# A Nanobody on the Helix-and-Strand Face of a tRNA-Thiolation Protein

The surface covered here is a mixed one. A helix offers aromatic and nonpolar side chains beside a cluster of acidic ones, a neighboring strand presents an exposed edge, and loops border both. It belongs to tRNA 2-thiouridine synthesizing protein B from Leminorella, a member of a family that helps deliver sulfur for a modification of tRNA. The binder is a nanobody, a single antibody domain that reaches its target mainly through three loops, CDR1 to CDR3. No binding was measured: the structures and the effects of every substitution described below were computed by a prediction model.

Target sequence: MLHTLTHSFIHTDVDALQRTVQRGDALLLIQDGVIGATVKSLSLEAVVEKGITVYALREDLDARGLLSRVVEGVTVVDYSGFVDLSEDYYPQMVW

Starting nanobody sequence: QVQLQESGGGLVQAGGSLRLSCAASGNIFSIFFEGWYRQAPGKEREFVASILGGVGTNYADSVKGRFTISRDNAKNTVYLQMNSLKPEDTAVYYCAVFVVLPGRPGLVYFYWGQGTQVTVSS

Backbone model:
């Protein structure tokens, strides 16, 4: 399953997210959610430790001036990658 | 079941214009994402334009200033206005629509259109 965050971790129900995600799922950060790609937070580390691959949308990072601040462990994708992830990790849950 | 109907493609001379339409029908609660992608023979699928969350528009660099994405909320229809067309715009254009169905909050379902050919002659 693809889990998509449109808000930062501090504005997201991280406990529900962590109970729902499974190994083999992916996490995609878009819109204001890309802020979560710029800090090595406990929430980010917890998701990565479950074996979840974390992605962030390049276009949203660029729009916020954050592309150079992406932390290690987050993979940057463009809108072509957005659709590829949506196909590969079908279906999608938006948080 | 959701169905997409694409229209508006065809043959046009370089410098000309076309408007593509993608109408979504079925039992839809809301639309999360609408995008246009294109694929020319022997090439990978390429992003063209998108609307994310009904408000956030984005364009591929190759089409900025020439193409405009828009939507009609009443008809659940997304449009791609293509101006100043070039031979390199020749491709099959596909709409991608991500929808939320009634009774399934947070779940998003992905649909492709059937594709519509755009051919730009020099």
């Amino acid at each position: 399953m693809l889990h998509t965050l449109t808000h930062s971790f501090i504005h997201t129900d991280v406990d529900a997210l962590q109970r729902t995600v499974q190994r083999g799922d992916a996490l995609l950060l878009i819109q204001d959610g890309v802020i979560g790609a710029t800090v090595k937070s406990l929430s980010l580390e917890a998701v990565v430790e479950k074996g979840i691959t974390v992605y962030a949308l390049r276009e949203d990072l660029d729009a916020r001036g954050l592309l150079s601040r992406v932390v290690e462990g987050v993979t940057v994708v463009d809108y072509s990658g957005f659709v590829d992830l949506s196909e590969d990790y079908y279906p999608q849950m938006v948080w | 079941q959701v169905q997409l109907q694409e229209s508006g493609g065809g043959l046009v001379q370089a410098g000309g214009s076309l408007r593509l339409s993608c109408a979504a029908s079925g039992n839809i609660f809301s639309i999360f994402f609408e995008g246009w992608y294109r694929q020319a023979p022997g090439k990978e699928r390429e992003f063209v334009a998108s609307i994310l969350g009904g408000v956030g528009t984005n364009y591929a660099d190759s089409v900025k200033g020439r193409f405009t994405i828009s939507r009609d909320n009443a008809k659940n229809t997304v449009y791609l206005q293509m101006n100043s067309l070039k031979p390199e715009d020749t491709a099959v254009y596909y709409c991608a629509v991500f929808v939320v169905l009634p009774g399934r909050p947070g779940l998003v379902y992905f649909y492709w259109g059937q594709g519509t050919q755009v051919t730009v002659s020099s």

Residues are numbered sequentially along each chain. In the starting model, the binder's F33 (CDR1) packed on the target's helical Y79 and F82, while F32 lay against I30 and V94. In CDR2, L52 met the loop residues I30 and Q31, and N58 packed on E59 and Y79. CDR3 ran beside the target's strand: G106 and V108 made backbone-to-backbone hydrogen bonds with V94 and Q92, L107 packed on M93, and F98 and F110 covered parts of the helix. The framework contributed too, with R45 forming a salt bridge with D84 and E87, and Y37, F47 and W112 packing nearby.

Each mutant below was built on the working design, the best version so far, and compared with it.

## 1. S50V + V108S

This mutant joined a CDR2 substitution, S50V, to a CDR3 substitution, V108S. Together they were computed to be highly unfavorable, so the working design kept S50 and V108. Before the change, S50 only grazed the target's Y79, whereas V108 packed on Q92 and V94 and held a backbone-to-backbone hydrogen bond with Q92. The model found no reliable placement for the mutant, so its new contacts cannot be read. Serine is smaller and more polar than valine, which may have weakened the packing beside the strand, but the two effects were not separated.

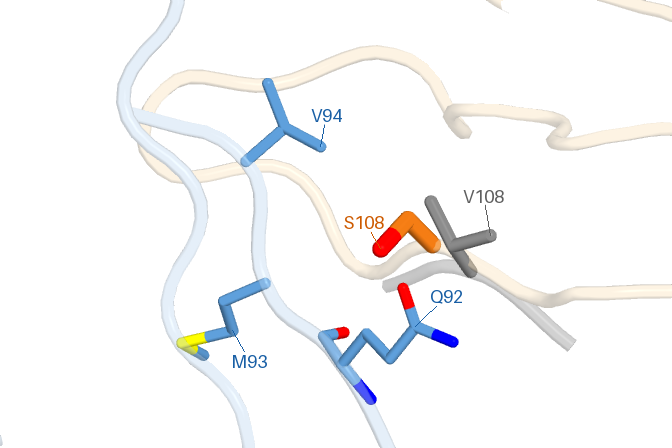
Close-up of V108S, with the old side chain in gray, the new one in orange and the target's Q92, M93 and V94 in blue. Only one of the repeated predictions is pictured each time, with dashes for its possible hydrogen bonds; a bond that most other predictions lack is treated as absent in the text.

## 2. F33Q

Here a single CDR1 residue changed, phenylalanine to glutamine. Predicted affinity decreased plainly, and F33 stayed in the working design. F33 had packed on both Y79 and F82 of the target's helix; Q33 kept only F82. Elsewhere, the binder's S50 gained a hydrogen bond to Y79, while L52 lost its packing on I30. The likely reason is that glutamine has no aromatic ring to offer a patch built from a tyrosine and a phenylalanine.

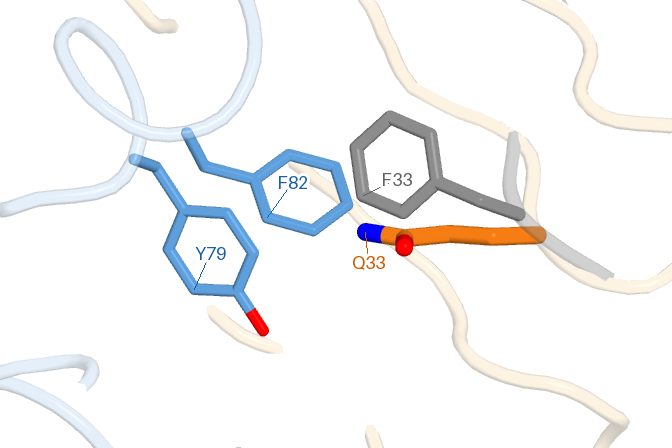
Close-up of F33Q beside the target's Y79 and F82.

## 3. V108W

This substitution put tryptophan at the CDR3 position that runs along the target's strand. The mutant was predicted to bind much more weakly, and V108 was retained. The valine had packed on Q92 and V94 while its backbone paired with that of Q92. With tryptophan the model could not place the binder reliably, so no replacement contacts can be described. Tryptophan is far larger than valine, and its bulk was probably hard to fit so close to the strand.

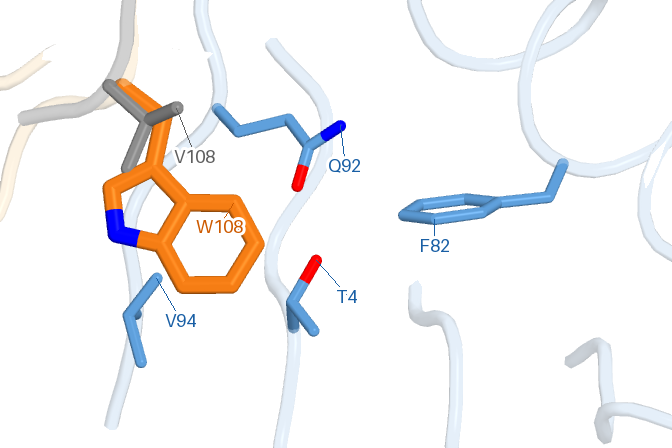
Close-up of V108W with the target's T4, F82, Q92 and V94.

## 4. S50D + G106N

The two substitutions fell in different loops, S50D in CDR2 and G106N in CDR3. The pair was expected to reduce affinity severely, and neither was carried forward. S50 had made only slight contact with the target's Y79, while G106 had shared a backbone-to-backbone hydrogen bond with V94. No dependable interface emerged for the mutant. Both new side chains are larger than the ones they replaced, and D50 also brought a negative charge; either could have done the damage, and the pair does not show which.

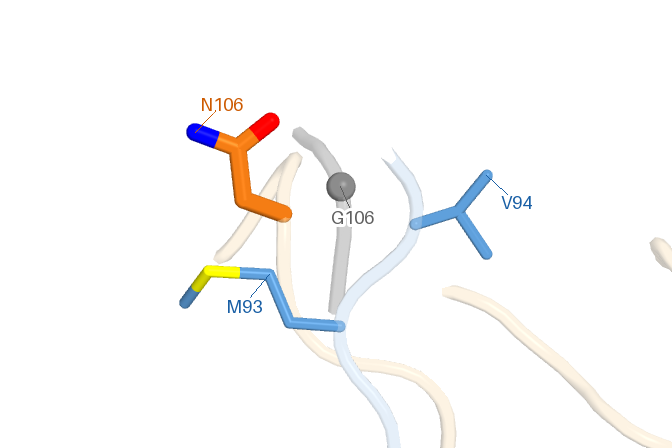
Close-up of G106N with the target's M93 and V94.

## 5. S50R

Only CDR2 changed here, with arginine replacing serine at position 50. Predicted affinity was far lower, so S50 remained. The serine had done little at the interface beyond grazing the target's Y79, yet with arginine the model no longer settled on a trustworthy arrangement. A residue with few contacts can still matter by leaving room for its neighbors. The long, charged arginine probably did not fit where a small serine had sat.

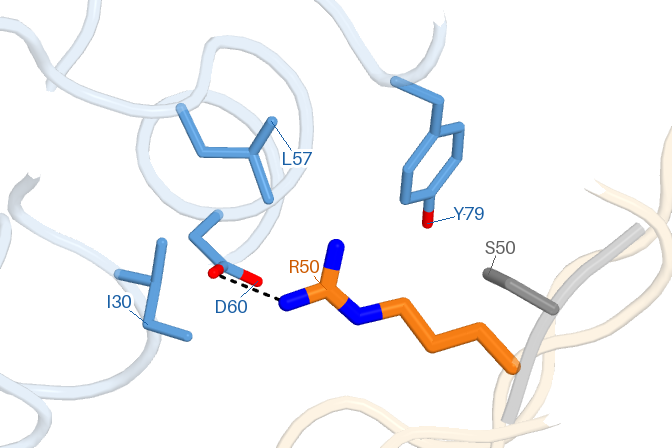
Close-up of S50R with the target's I30, L57, D60 and Y79.

## 6. L52F + G56N

Both substitutions were in CDR2: phenylalanine for leucine at position 52 and asparagine for glycine at 56. Together they were computed to be favorable, and both entered the working design. F52 packed on the same target loop residues as L52 had, I30 and Q31. G56 had made no steady contact, whereas N56 formed a hydrogen bond to Q31. The binder's F32 also gained packing on T6. A larger nonpolar surface at 52 and a polar group at 56 both plausibly suit this loop, though the gain cannot be divided between them.

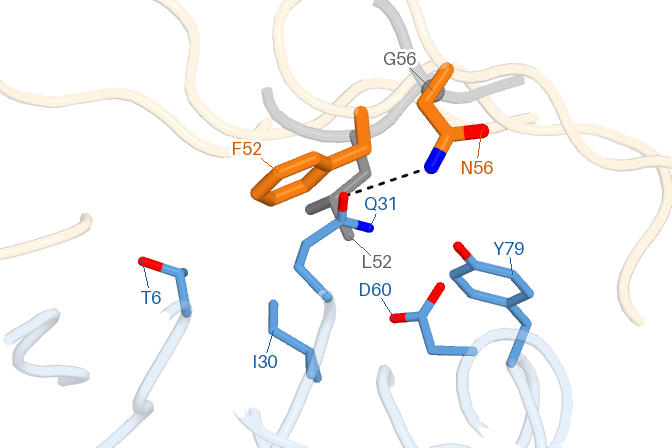
Close-up of L52F and G56N with the target's T6, I30, Q31, D60 and Y79.

## 7. F33N

This mutant placed asparagine at position 33 in CDR1. It was predicted to bind far more weakly, and the working design kept F33. In place of packing on the target's Y79 and F82, N33 merely brushed F82. The binder's Y37 lost its packing on Y79, and N56 lost its hydrogen bond to Q31. New contacts did form, S50 on Y79, L107 on M1 and Y109 on Y90, but they evidently did not compensate in the model. Asparagine is small and polar, a poor substitute for an aromatic ring against this helix.

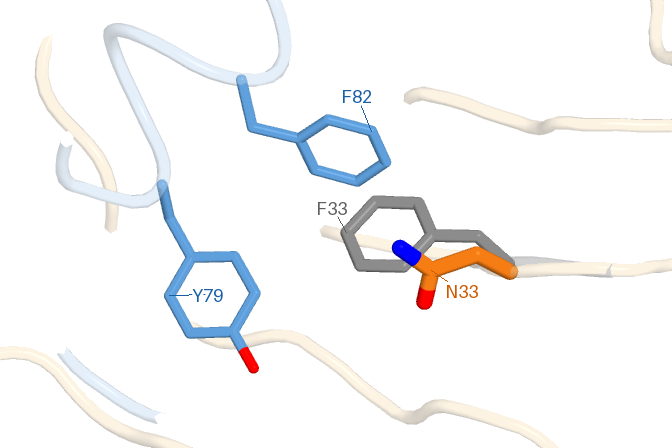
Close-up of F33N beside the target's Y79 and F82.

## 8. F52N + F110Q

Two phenylalanines gave way to polar residues, F52N in CDR2 and F110Q in CDR3. Predicted affinity was essentially unchanged, and with no gain to keep, the working design retained both phenylalanines. N52 gave up packing on the target's I30 and Q31 for a hydrogen bond to Y79. Q110 exchanged broad packing on V83, S86, E87 and Y90 for a hydrogen bond to S86. The binder's F32 shifted from T6 toward T4, F82 and Q92, while N56 and N58 lost their hydrogen bonds to Q31 and Y79. The new polar contacts may have offset the lost packing, but the result describes only the pair.

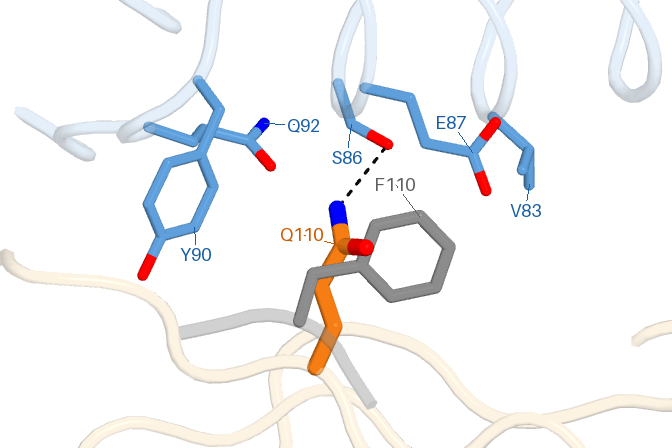
Close-up of F110Q with the target's V83, S86, E87, Y90 and Q92.

## 9. F33V

Valine replaced phenylalanine at position 33, keeping the side chain nonpolar. The substitution was computed to be strongly unfavorable, and F33 was kept. The original ring had packed on the target's Y79 and F82; with valine, the model gave no dependable placement from which to read contacts. Valine is smaller than phenylalanine and lacks a ring, so nonpolar character alone was probably not enough here.

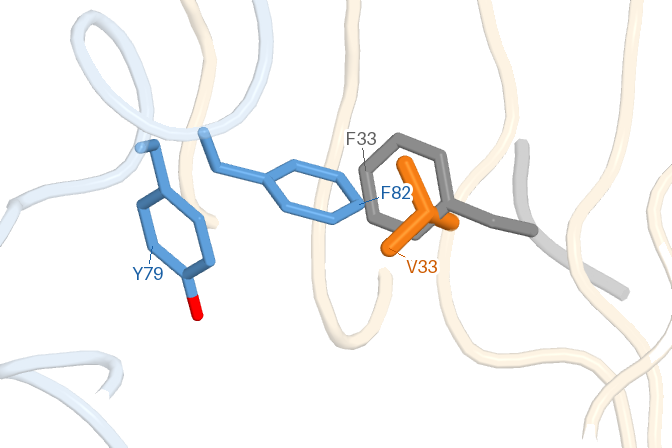
Close-up of F33V beside the target's Y79 and F82.

## 10. F52N + F98G

This mutant combined F52N in CDR2 with F98G in CDR3. The pair was expected to reduce affinity greatly, and neither substitution was adopted. N52 left the target's I30 and Q31 and instead packed on, and hydrogen-bonded to, Y79. F98 had packed on F82 and S86; G98 touched nothing steadily. The binder's F110 gained F82 but lost E87, Y109 gained Y90, F32 lost T6, and N56 lost its hydrogen bond to Q31. Since F52N had been tolerated beside F110Q, the loss of the F98 side chain is the likelier cause, though it was not tested alone.

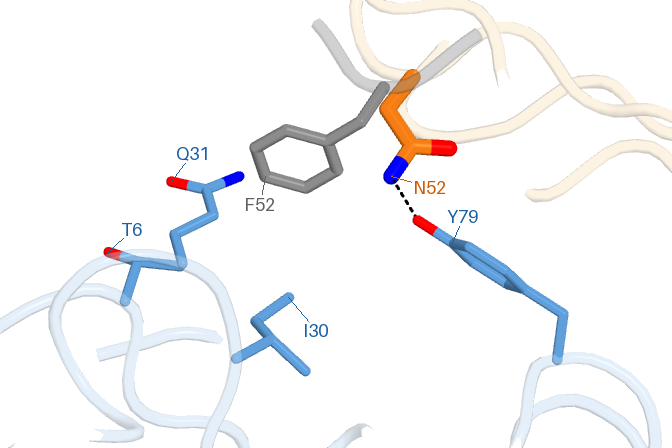
Close-up of F52N with the target's T6, I30, Q31 and Y79.

## 11. F110L

A single CDR3 substitution exchanged phenylalanine for leucine at position 110. Predicted affinity increased, and L110 joined F52 and N56 in the working design. F110 had packed on the target's V83, S86, E87 and Y90. L110 kept only E87 and Y90, but its backbone formed a hydrogen bond to Y90, and the neighboring Y109 now packed on Y90 and P91. Leucine is nonpolar but less bulky than phenylalanine, which may have let this end of CDR3 sit better against the loop.

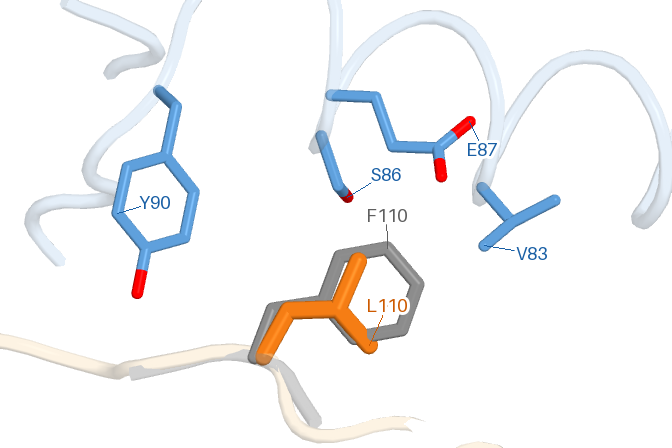
Close-up of F110L with the target's V83, S86, E87 and Y90.

## 12. F52Y + L107N

Here F52Y in CDR2 was paired with L107N in CDR3. The mutant was predicted to bind much more weakly, leaving F52 and L107 in place. Y52 still packed on the target's Q31 but lost I30. L107 had packed on M93, whereas N107 made only faint contact with Q92 and M93. The binder's F98 gained Q92, but Y109 lost Y90 and P91, and the L110 backbone lost its hydrogen bond to Y90. Polar asparagine is a weak match for nonpolar methionine, a plausible part of the loss, although F52Y may have contributed.

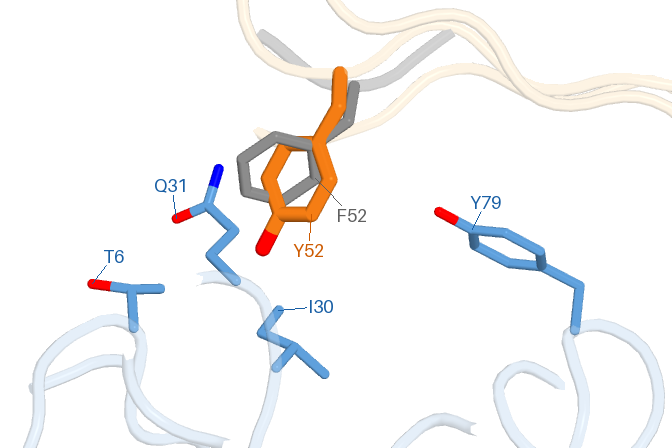
Close-up of F52Y with the target's T6, I30, Q31 and Y79.

## 13. F52H + G106Y

Histidine replaced F52 in CDR2 while tyrosine replaced G106 in CDR3. Together they were computed to be severely unfavorable, and the working design was left as it stood. F52 had packed on the target's I30 and Q31, and G106 had paired backbone to backbone with V94. The model offered no reliable placement for the mutant. Tyrosine adds a large side chain where glycine had none, which could well have disturbed the strand pairing, but the contribution of F52H remains unknown.

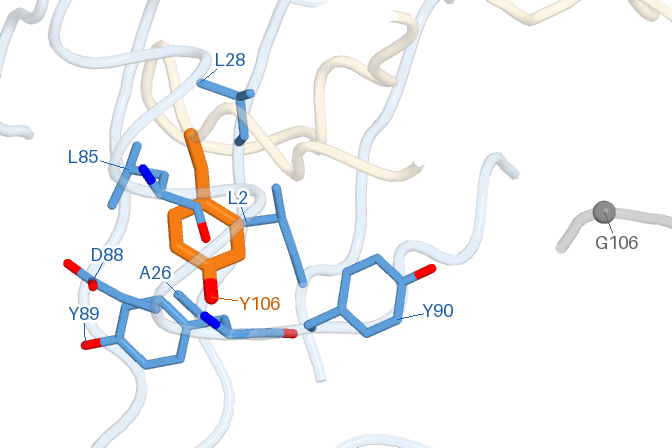
Close-up of G106Y laid onto the earlier design's pose, with the target's L2, A26, L28, L85, D88, Y89 and Y90.

## 14. S50R + Y109R

This mutant introduced two arginines, one in CDR2 at position 50 and one in CDR3 at 109. Predicted affinity fell sharply, so S50 and Y109 stayed. S50 had just touched the target's Y79, and Y109 had packed on Y90 and P91. No trustworthy interface was produced for the mutant. S50R had been predicted to be just as harmful by itself, so it could account for the outcome; what Y109R added cannot be told.

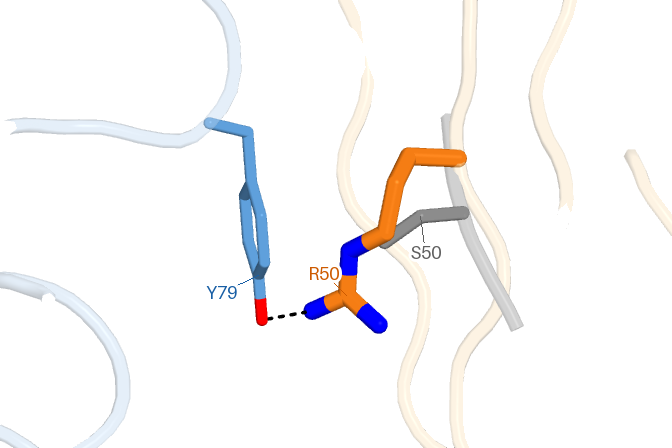
Close-up of S50R with the target's Y79.

## 15. S30F

Phenylalanine took the place of serine at position 30 in CDR1. The mutant was predicted to bind more weakly, a plain but not extreme loss, and S30 was kept. Neither the serine nor the phenylalanine made steady contact with the target. At a distance, the binder's L110 gained packing on V83 but lost its backbone hydrogen bond to Y90. That loss may have contributed, but the contacts do not show how position 30 would cause it.

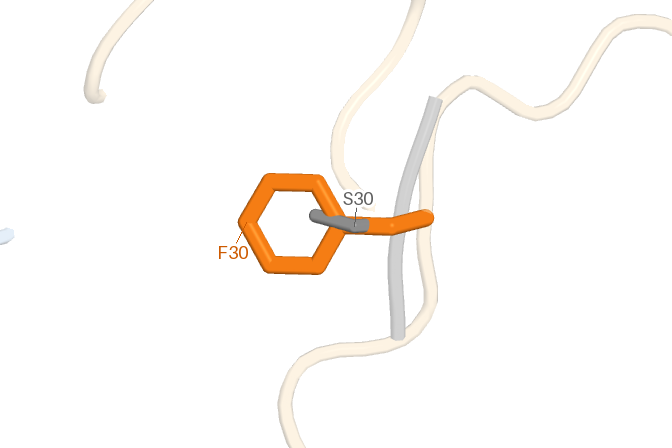
Close-up of S30F, with no target residue close enough to be drawn.

## 16. S50T + L107Y

Threonine was introduced at CDR2 position 50 and tyrosine at CDR3 position 107. The pair was expected to reduce affinity drastically, and the working design retained S50 and L107. Previously S50 had skimmed the target's Y79 and L107 had packed on M93. The model reached no dependable arrangement with the new residues. Both are bulkier than the originals, so crowding is a reasonable suspicion, but it cannot be assigned to either position.

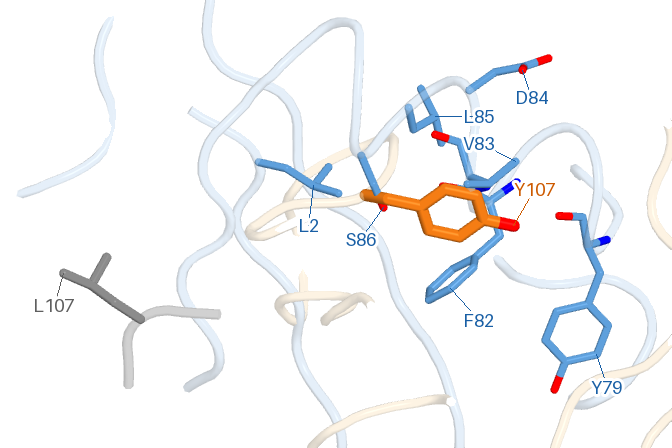
Close-up of L107Y laid onto the earlier design's pose, with the target's L2, Y79, F82, V83, D84, L85 and S86.

## 17. F33S + N58E

Serine replaced F33 in CDR1, and glutamate replaced N58 in CDR2. The combination was computed to be very unfavorable, and neither substitution was kept. S33 lost all steady contact with the target's Y79 and F82. N58 had packed on Y79 and hydrogen-bonded to it; E58 packed on E59 and Y79 without that hydrogen bond. The binder's F52 moved from Q31 toward Y79 and F82, and the L110 backbone lost its bond to Y90. Losing the ring at 33 and placing one glutamate against another could each have hurt.

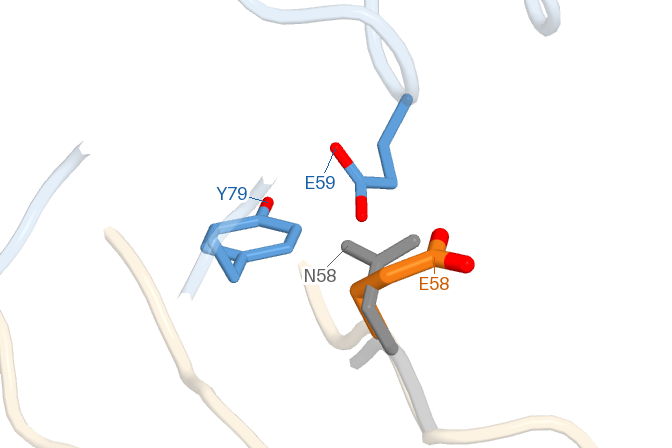
Close-up of N58E with the target's E59 and Y79.

## The final design

The best design overall was the starting nanobody carrying L52F, G56N and F110L, with a higher predicted affinity than the start.

Final nanobody sequence: QVQLQESGGGLVQAGGSLRLSCAASGNIFSIFFEGWYRQAPGKEREFVASIFGGVNTNYADSVKGRFTISRDNAKNTVYLQMNSLKPEDTAVYYCAVFVVLPGRPGLVYLYWGQGTQVTVSS

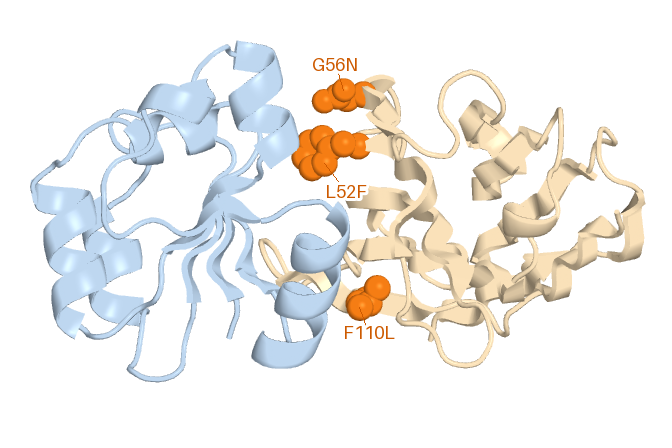
The whole final complex, with the target in pale blue, the binder in pale orange and the side chains that differ from the start shown as orange spheres.

## What this target wants from a binder

The predictions favor an aromatic anchor against the helix. Position 33 is the clearest case: glutamine, asparagine and valine each lowered predicted affinity on their own, and serine did so alongside N58E. Phenylalanine, packed on the target's Y79 and F82, is the side chain to keep. F98 appears to support the same patch, though its removal was tested only in combination.

Position 50 calls for something small. Arginine alone was predicted to be very harmful, and valine, aspartate and threonine all appeared in failing pairs. Serine's few contacts should not be mistaken for freedom to change it.

Beside the target's strand, the predictions favor keeping G106, L107 and V108. Tryptophan at 108 was unfavorable by itself; the other changes here were tested only in pairs, so their warnings are weaker. Small or medium residues that preserve the backbone pairing with Q92 and V94, with a nonpolar side chain over M93, are the safest reading.

The edges leave more latitude. At 52, phenylalanine suited the loop around I30 and Q31 when introduced with N56, while asparagine gave mixed results in two pairs. The benefit of N56 itself is uncertain, since its bond to Q31 is not among the steady contacts of the final model. At 110, leucine was favored on its own, with Y109 resting on Y90 and P91. The framework's R45, opposite the acidic D84 and E87, makes good sense by charge, but it was never varied. Above all, the predictions advise against trading the aromatic anchor for a smaller or polar residue, and against adding bulk at position 50 or beside the strand.